Substitutions in an antibody Fv designed against a DUF4177 protein

The target was a DUF4177 domain-containing protein from Cystobacterineae, possibly a single domain of it.

Target sequence: MAPRRFEYRLVQSQEGRVTFVNGHWAGRVPIEEASRSTKPFESCLSVVDWLQTEGQQGWELVSATVEAAGGQNLTRLYLKRELG

Its site comprised a stretch of helix and loop (E33 and S35 to F41), together with Q14, E15 and the strand and loop residues A69, G70 and Q72 to L74.

Starting Fv: VH: QITLKESGPTLVKPTQTLTLTCTFSGFSRSTKDVIDSWIRQPPGKALEWLASISFFDIKHYNPSLKSRLTVTKDTSKNQVVLTMTNMDPVDTATYYCARMTDSNELYWGQGTLVTVSS VL: DIQMTQSPSSLSTSVGDRVTITCRASQDISNDLAWYQQKPGKAPKLLIYDATTLFSGVASRFSGSGSGTDFTFTISSLQPEDVATYFCQQSYSFPLTFGQGTKLEIK

The two are predicted to dock like this:
Amino acid sequence: MAPRRFEYRLVQSQEGRVTFVNGHWAGRVPIEEASRSTKPFESCLSVVDWLQTEGQQGWELVSATVEAAGGQNLTRLYLKRELG
Amino acid sequence: QITLKESGPTLVKPTQTLTLTCTFSGFSRSTKDVIDSWIRQPPGKALEWLASISFFDIKHYNPSLKSRLTVTKDTSKNQVVLTMTNMDPVDTATYYCARMTDSNELYWGQGTLVTVSS
Amino acid sequence: DIQMTQSPSSLSTSVGDRVTITCRASQDISNDLAWYQQKPGKAPKLLIYDATTLFSGVASRFSGSGSGTDFTFTISSLQPEDVATYFCQQSYSFPLTFGQGTKLEIK
């Protein structure tokens, strides 16, 4: 019986929005434009909407962790998807 | 019931450093998404934004004054502090603090007149 | 930087008249625009935020319209207590910027 194989993805969320996926900015406007905005995460999908979209592509949430960074809580989401 | 109050010296000599404190009261919830700002107005002139600090401690400064400004906050005291170095008579103005809430409402303090004179 | 161009710079009109003041942003700021009233020696008083939303406790004769780059502030029927300087402010991006103001007087 061949072992099941998986690929993994690390996701960061801030203010309930997905901001980085595997270290890449996930907002719909460039990060430079977002950095000047008074609402920097507005172009990022909500965590729920993002999970629904990625779930249609086979991604499953494995774990979520919260850590303090820079005076705010960062949520990290660990996802997997089965290969084959 | 929501108030902002600026405090600090009203008279400063040229070259001295100005330190102003804004104290917030009546804000008990939703402080995570606020943006606190310092804004000044020279007598008879337009308002000029100086600096802002967000909940997650990201700071923004007026580019023309950036080397002279520092904004910090002390959440334990509900305070935001502005420091402005190398004061000059042209810096004479009323200095305001203001808070923009997550609903984009902007609350202003009463202002404090700072006079820079030899 | 987003420049806010406000017009007119001054306006003299009669009690009961309709007053219109405009602001133009140098780039699209969505609806992130506020209108203020300021009387001499006083802090600015917020009248309208998000371009069209009347702030709590503000008289209904004040209104705002527009989005994007072109914004309008209106007093439907000028009252004596409305003598003041009025200005706009964008909150879309840093640096936060203000219009130069419109001084409103009664003839």
């Amino acid at each position: 019986m061949a072992p099941r194989r998986f690929e993994y993805r690390l996701v960061q969320s801030q203010e309930g929005r997905v901001t980085f996926v595997n270290g890449h900015w996930a907002g719909r406007v460039p990060i430079e434009e977002a950095s000047r905005s008074t609402k920097p995460f507005e172009s990022c999908l909500s965590v729920v909407d993002w999970l629904q979209t990625e779930g249609q592509q086979g991604w499953e949430l494995v774990s979520a962790t919260v850590e303090a960074a820079g005076g705010q809580n960062l949520t990290r989401l660990y996802l997997k998807r089965e290969l084959g | 019931q929501i108030t902002l109050k600026e405090s600090g010296p009203t008279l400063v000599k040229p070259t001295q450093t100005l330190t102003l404190t804004c104290t917030f009261s009546g804000f008990s919830r939703s402080t995570k998404d606020v943006i606190d700002s310092w804004i000044r107005q020279p007598p008879g002139k337009a308002l000029e934004w100086l600096a802002s600090i967000s909940f997650f401690d990201i700071k923004h400064y007026n580019p023309s004054l950036k080397s002279r400004l520092t904004v910090t906050k002390d959440t334990s005291k509900n305070q935001v502090v502005l420091t402005m170095t190398n004061m000059d008579p042209v810096d004479t103005a009323t200095y305001y603090c203001a808070r923009m809430t997550d609903s984009n409402e902007l609350y202003w303090g009463q202002g404090t007149l700072v006079t820079v004179s030899s | 930087d987003i420049q806010m161009t406000q017009s007119p710079s001054s306006l003299s009109t009669s009690v009961g008249d309709r007053v219109t003041i405009t602001c133009r942003a140098s780039q699209d700021i969505s609806n992130d625009l506020a209108w203020y009233q300021q009387k001499p020696g006083k802090a600015p008083k917020l009248l309208i935020y998000d371009a069209t939303t009347l702030f709590s406790g503000v008289a209904s004769r004040f209104s705002g319209s527009g989005s994007g780059t072109d914004f309008t502030f209106t007093i439907s029927s000028l009252q004596p207590e409305d003598v003041a300087t009025y200005f706009c402010q964008q909150s879309y991006s840093f640096p936060l910027t203000f219009g130069q103001g419109t001084k409103l007087e009664i003839k």

Binder residues are marked HC (heavy chain) or LC (light chain), and numbering is sequential along each chain. All structures and outcomes described here were predicted by computation, and none was measured. Each mutant was built on and compared with the working design, the best one up to that point.

Mutant 1. LC S91D and LC S93K put charges into CDR-L3, where LC S91 made a backbone hydrogen bond with target T38 and LC S93 grazed target R36, S37 and T38. The pair weakened predicted affinity and was dropped. The mutant could not be placed reliably on the target, so no contacts showed which charge was responsible.

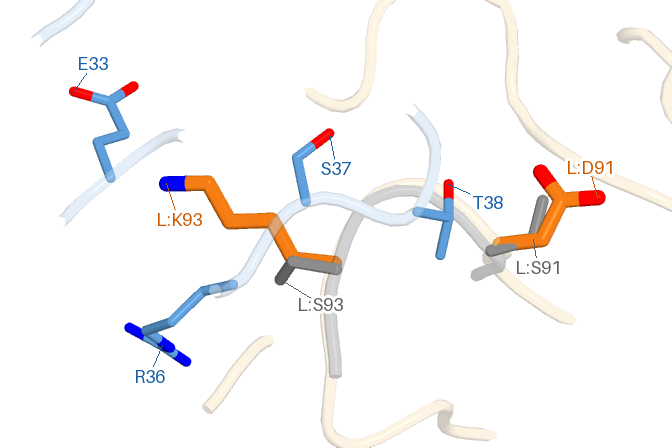
LC S91D and LC S93K near target E33, R36, S37 and T38, with old side chains gray, new ones orange and target residues blue. Here and below, any dashes link polar atoms that lie close in one sampled model; the text follows the consensus of the predictions, so the two can differ.

Mutant 2. LC Y92L replaced a CDR-L3 tyrosine linked to target T38 by backbone hydrogen bonds. The variant was predicted to keep about the same affinity, and the tyrosine stayed. Leucine made the same bonds, which suggested that this contact did not require the ring.

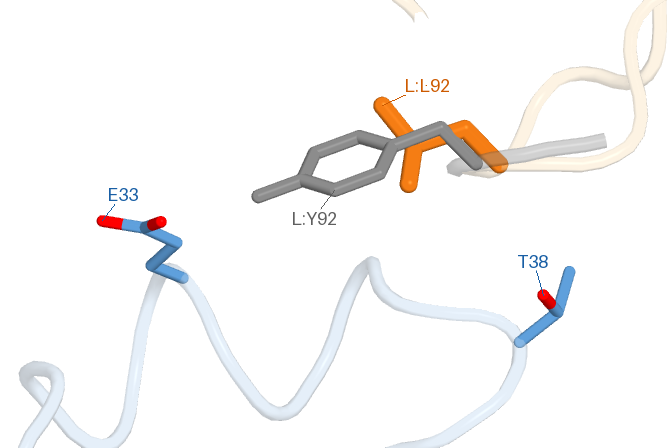
LC Y92L with target E33 and T38.

Mutant 3. HC N104W was paired with LC F94H. In CDR-H3, HC N104 hydrogen-bonded to target K39, while in CDR-L3, LC F94 bonded backbone to backbone with target R36 and lay against S37 and T38. Introducing the pair lowered modelled binding, and it was set aside. No dependable complex emerged. A bulky tryptophan in place of an amide, or a more polar ring in place of phenylalanine, could each have been the cause.

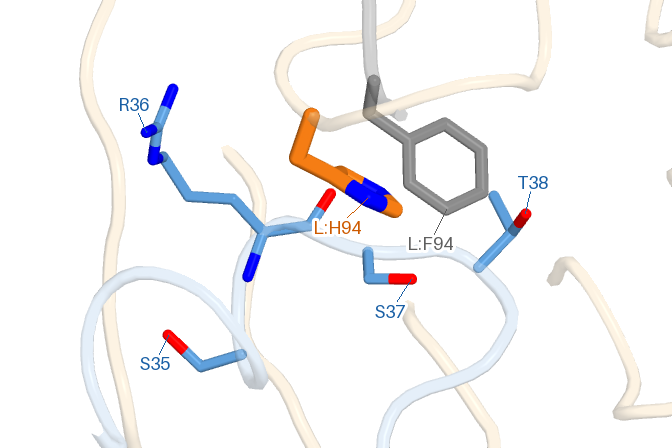
LC F94H with target S35, R36, S37 and T38.

Mutant 4. HC F55L changed a CDR-H2 ring resting on target Q72, and LC S93D changed the serine skimming target R36, S37 and T38. The computed grip on the target loosened, and neither substitution was kept. The binding geometry was uncertain, leaving lost ring packing and repulsion between the new aspartate and target E33 as guesses.

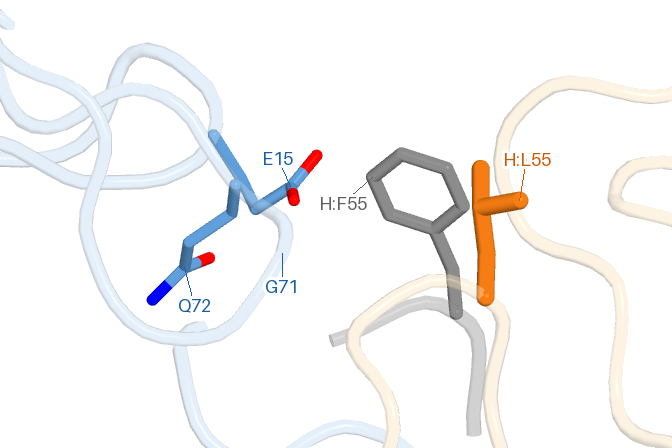
HC F55L laid onto the working design's pose, with target E15, G71 and Q72.

Mutant 5. HC D33Q neutralized a CDR-H1 aspartate close to the like charge of target E15, while LC L96V shortened a CDR-L3 leucine in marginal contact with target T38. The model estimated that the pair diminished binding, so the working design stood. With no trustworthy placement, the contacts offered no explanation, and the two effects could not be separated.

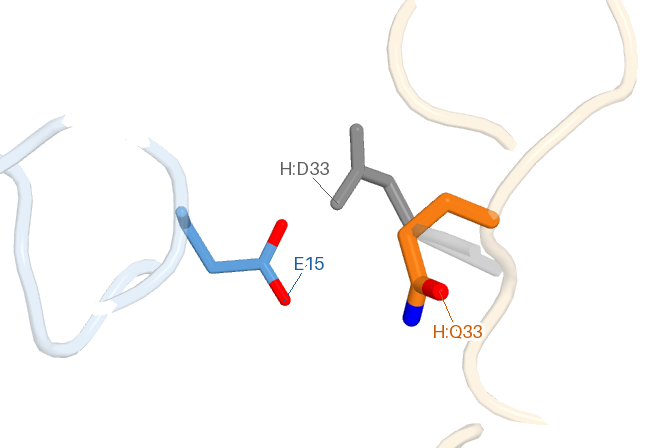
HC D33Q laid onto the working design's pose, beside target E15.

Mutant 6. HC I35D, in CDR-H1, replaced an isoleucine packed against target T38. It weakened predicted affinity and was rejected. The mutant had no well-defined position on the target. The isoleucine probably gave the threonine's methyl group a nonpolar partner, in a spot where shielding a carboxylate from water would be costly.

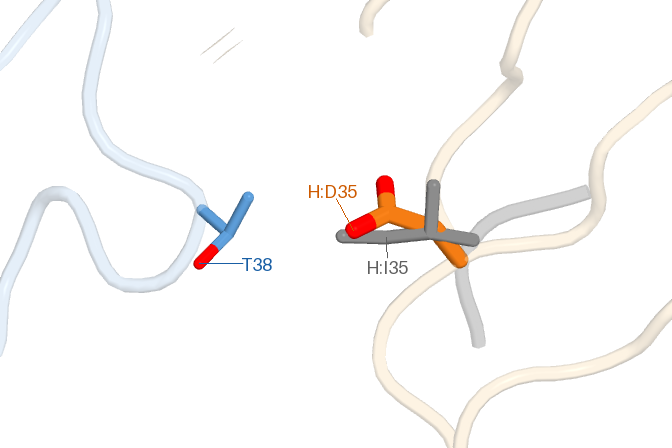
HC I35D beside target T38.

Mutant 7. HC F56K and LC F94L replaced two phenylalanines, the first in CDR-H2 against target F41 and Q72, the second along target R36 to T38. The variant was predicted to lose affinity and went no further. Its contacts could not be assigned reliably. A charge beside target F41 or reduced packing over S37 and T38 might have accounted for the loss.

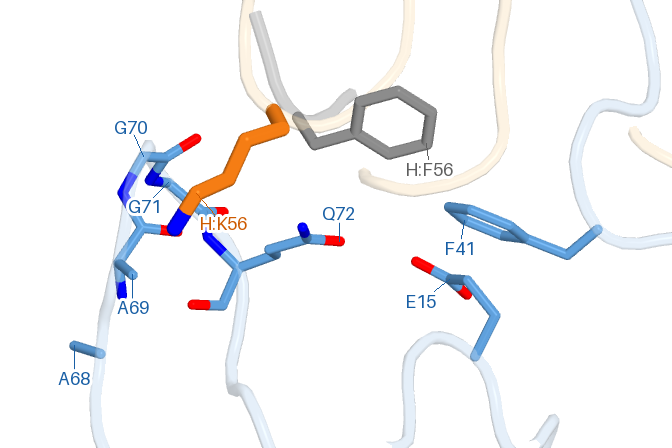
HC F56K laid onto the working design's pose, with target E15, F41 and A68 to Q72.

Mutant 8. HC D33L removed the acid near target E15, and LC S91G replaced the serine that bonded with target T38. Introducing both lowered computed binding, and neither was retained. No clear binding mode was found. Glycine may have made CDR-L3 too flexible, although a cost from the leucine could not be excluded.

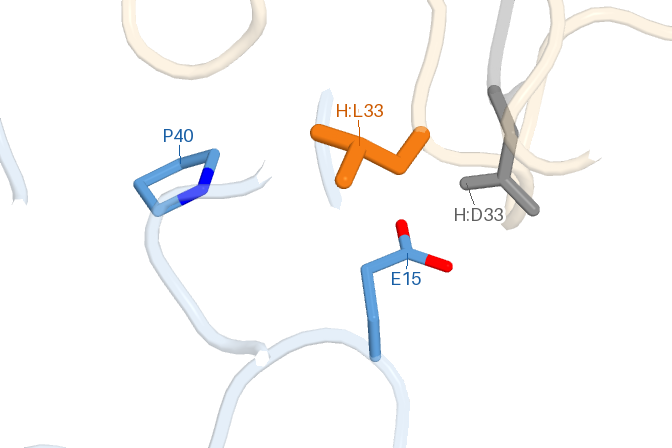
HC D33L with target E15 and P40.

Mutant 9. HC F56L exchanged the ring against target F41 and Q72 for a branched aliphatic side chain. The modelled grip neither tightened nor loosened appreciably, and phenylalanine stayed. Leucine lay against the same residues, suggesting that nonpolar bulk was sufficient here in this background.

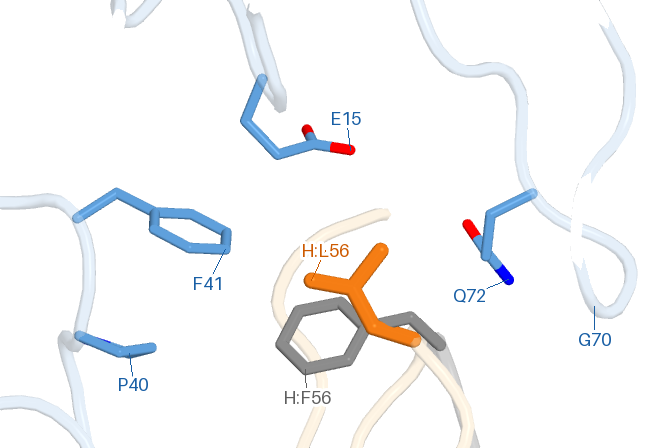
HC F56L with target E15, P40, F41, G70 and Q72.

Mutant 10. LC S93Y enlarged the serine that brushed target R36, S37 and T38. The model estimated that it boosted binding, and it entered the working design. Tyrosine hydrogen-bonded to target E33 and packed against E33, R36 and S37. Its ring apparently covered surface at the end of the helix that serine was too short to reach.

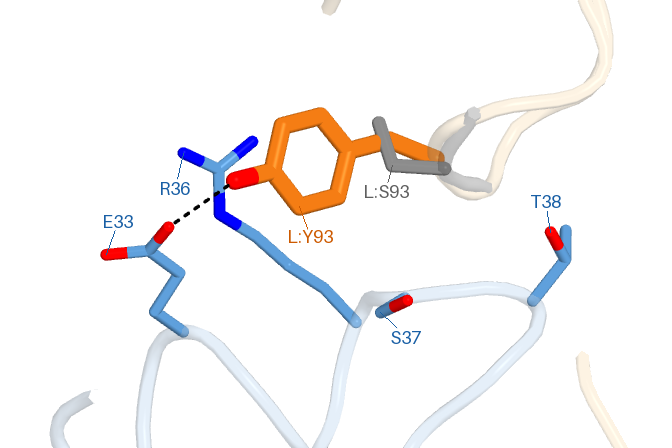
LC S93Y with target E33, R36, S37 and T38.

Mutant 11. HC D33R reversed the charge near target E15, and HC F55G removed the ring resting on target Q72. The pair greatly improved predicted affinity, and both were carried forward. Arginine lay against target E15 and formed a salt bridge with it, while glycine scarcely reached Q72. Elsewhere, HC F56 gained packing with target N73, the starting salt bridge from LC D32 to target K39 reappeared, and HC N104 lost its hydrogen bond to that lysine. Turning repulsion into attraction was a plausible reason for the gain, but glycine may also have let CDR-H2 settle differently, and neither substitution was tested alone.

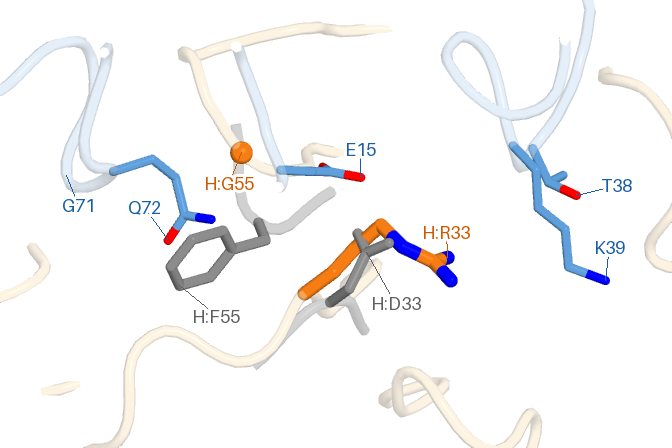
HC D33R and HC F55G with target E15, T38, K39, G71 and Q72.

Mutant 12. HC H60Q came with LC Y92H. HC H60, in CDR-H2, hydrogen-bonded to the backbone of target S35, and LC Y92 still had its backbone bonds with target T38. The variant was predicted to lose affinity and was discarded. Both new residues preserved those bonds, so the contacts did not explain the loss.

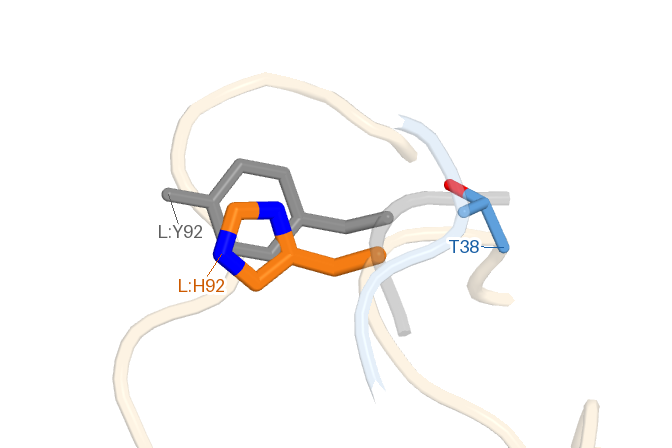
LC Y92H beside target T38.

Mutant 13. HC I58K altered a CDR-H2 isoleucine at the fringe of target F41, and LC Y92D altered the tyrosine bonded to target T38. Introducing them lowered predicted binding, leaving the working design unchanged. Lysine made only a glancing contact with target S35, and aspartate kept the backbone bonds. The cost may have come from bringing charges to the interface without partners.

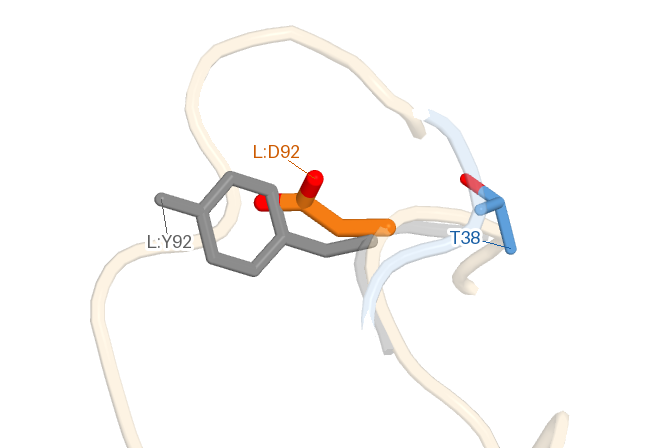
LC Y92D beside target T38.

Mutant 14. HC S54M lengthened a CDR-H2 serine that had no consistent target contact. LC Y93F removed the hydroxyl from a tyrosine that by then lay against target R36 and S37, without its earlier bond to E33. The computed grip tightened, and this became the working design. Methionine reached target P40, and phenylalanine covered E33, R36 and S37. Added nonpolar packing at either position could have explained the gain, and the hydroxyl appeared dispensable.

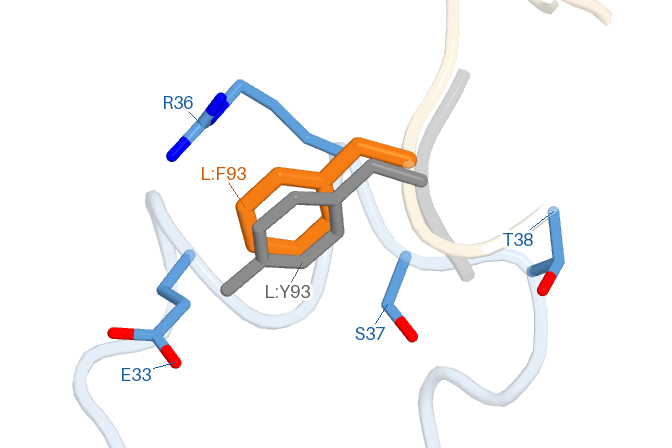
LC Y93F with target E33, R36, S37 and T38.

Mutant 15. HC N104W replaced an asparagine now only lightly touching target K39, and LC F93T replaced the ring over target E33, R36 and S37. The model estimated that the pair diminished binding, and it was not adopted. Tryptophan found no lasting contact. Threonine hydrogen-bonded to the backbone of target R36, and HC H60 recovered the bond to target S35 that it had lost in mutant 14. These bonds apparently did not offset the missing ring, the added tryptophan or both.

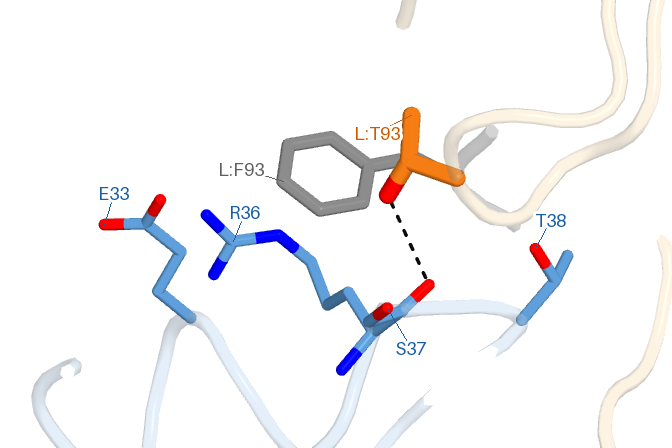
LC F93T with target E33, R36, S37 and T38.

Mutant 16. HC M100K placed a charge in CDR-H3, where methionine now only grazed target T38. Predicted affinity stayed about as it was, and methionine was retained. Lysine did not steadily engage the target, HC M54 gained packing against target T38, and LC D32 lost its salt bridge with target K39. These shifts may have roughly cancelled.

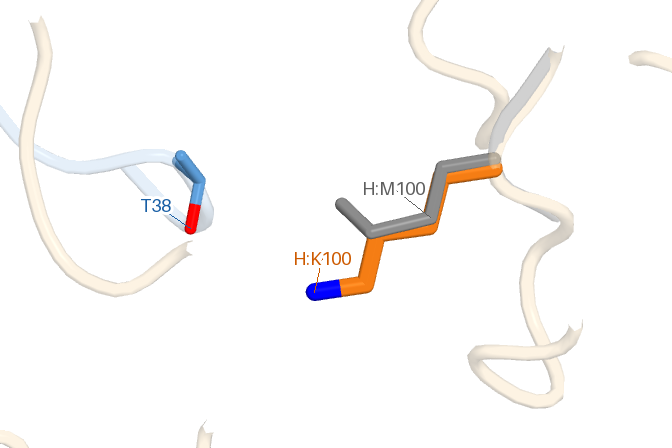
HC M100K beside target T38.

Mutant 17. HC F56Q was combined with LC F94E. HC F56 by then nestled among target Q14, E15, F41, Q72, N73 and L74, while LC F94 held its backbone bond to target R36 and covered S37 and T38. The variant was predicted to lose a great deal of affinity and was rejected. No credible arrangement on the target remained. Polar side chains probably could not replace the rings' packing, though each one's share of the loss was unknown.

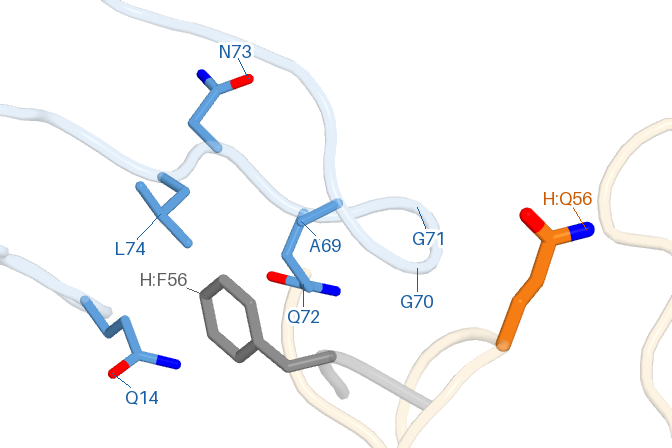
HC F56Q laid onto the working design's pose, with target Q14 and A69 to L74.

The best design overall was mutant 14, which differed from the start by HC D33R, HC S54M, HC F55G and LC S93F. Its predicted binding was far better than that of the starting Fv, and its interface was modelled with confidence.

Final Fv: VH: QITLKESGPTLVKPTQTLTLTCTFSGFSRSTKRVIDSWIRQPPGKALEWLASIMGFDIKHYNPSLKSRLTVTKDTSKNQVVLTMTNMDPVDTATYYCARMTDSNELYWGQGTLVTVSS VL: DIQMTQSPSSLSTSVGDRVTITCRASQDISNDLAWYQQKPGKAPKLLIYDATTLFSGVASRFSGSGSGTDFTFTISSLQPEDVATYFCQQSYFFPLTFGQGTKLEIK

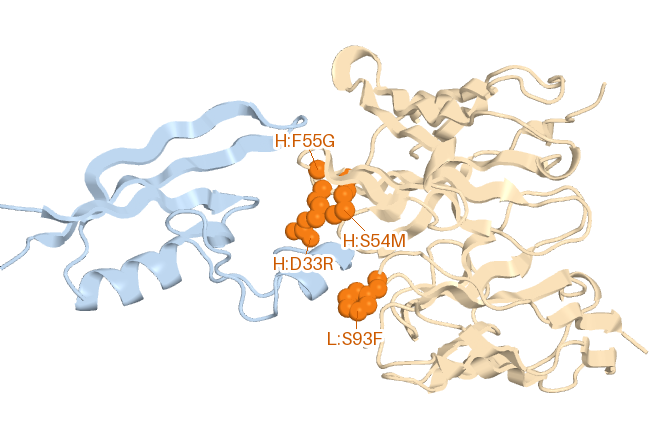
The whole final complex, with the target pale blue, the binder pale orange and side chains that differ from the start as orange spheres.

The predictions favored a binder that held target R36 to T38 through backbone hydrogen bonds involving LC S91, Y92 and F94, and surrounded those bonds with nonpolar packing. They favored an aromatic ring at LC 93 over target E33, R36 and S37, phenylalanine at LC 94, and isoleucine at HC 35 against target T38. HC 56 suited a sizeable hydrophobic residue for the patch around target F41 and Q72. Leucine was tolerated there and at LC 92, though it was tried only in the starting design. Methionine at HC 54, against target P40, belonged to a favored pair.

Charges fared best opposite a partner, as with LC D32 at target K39 and arginine at HC 33 near target E15. That arginine was introduced only alongside glycine at HC 55, and its salt bridge was not among the final model's main contacts. The clearest thing to avoid was an acid at HC 35. On the weaker evidence of paired substitutions, the predictions also argued against polar or charged residues at HC 56 and LC 94, replacing LC S91, histidine or aspartate at LC 92, and small or charged side chains at LC 93.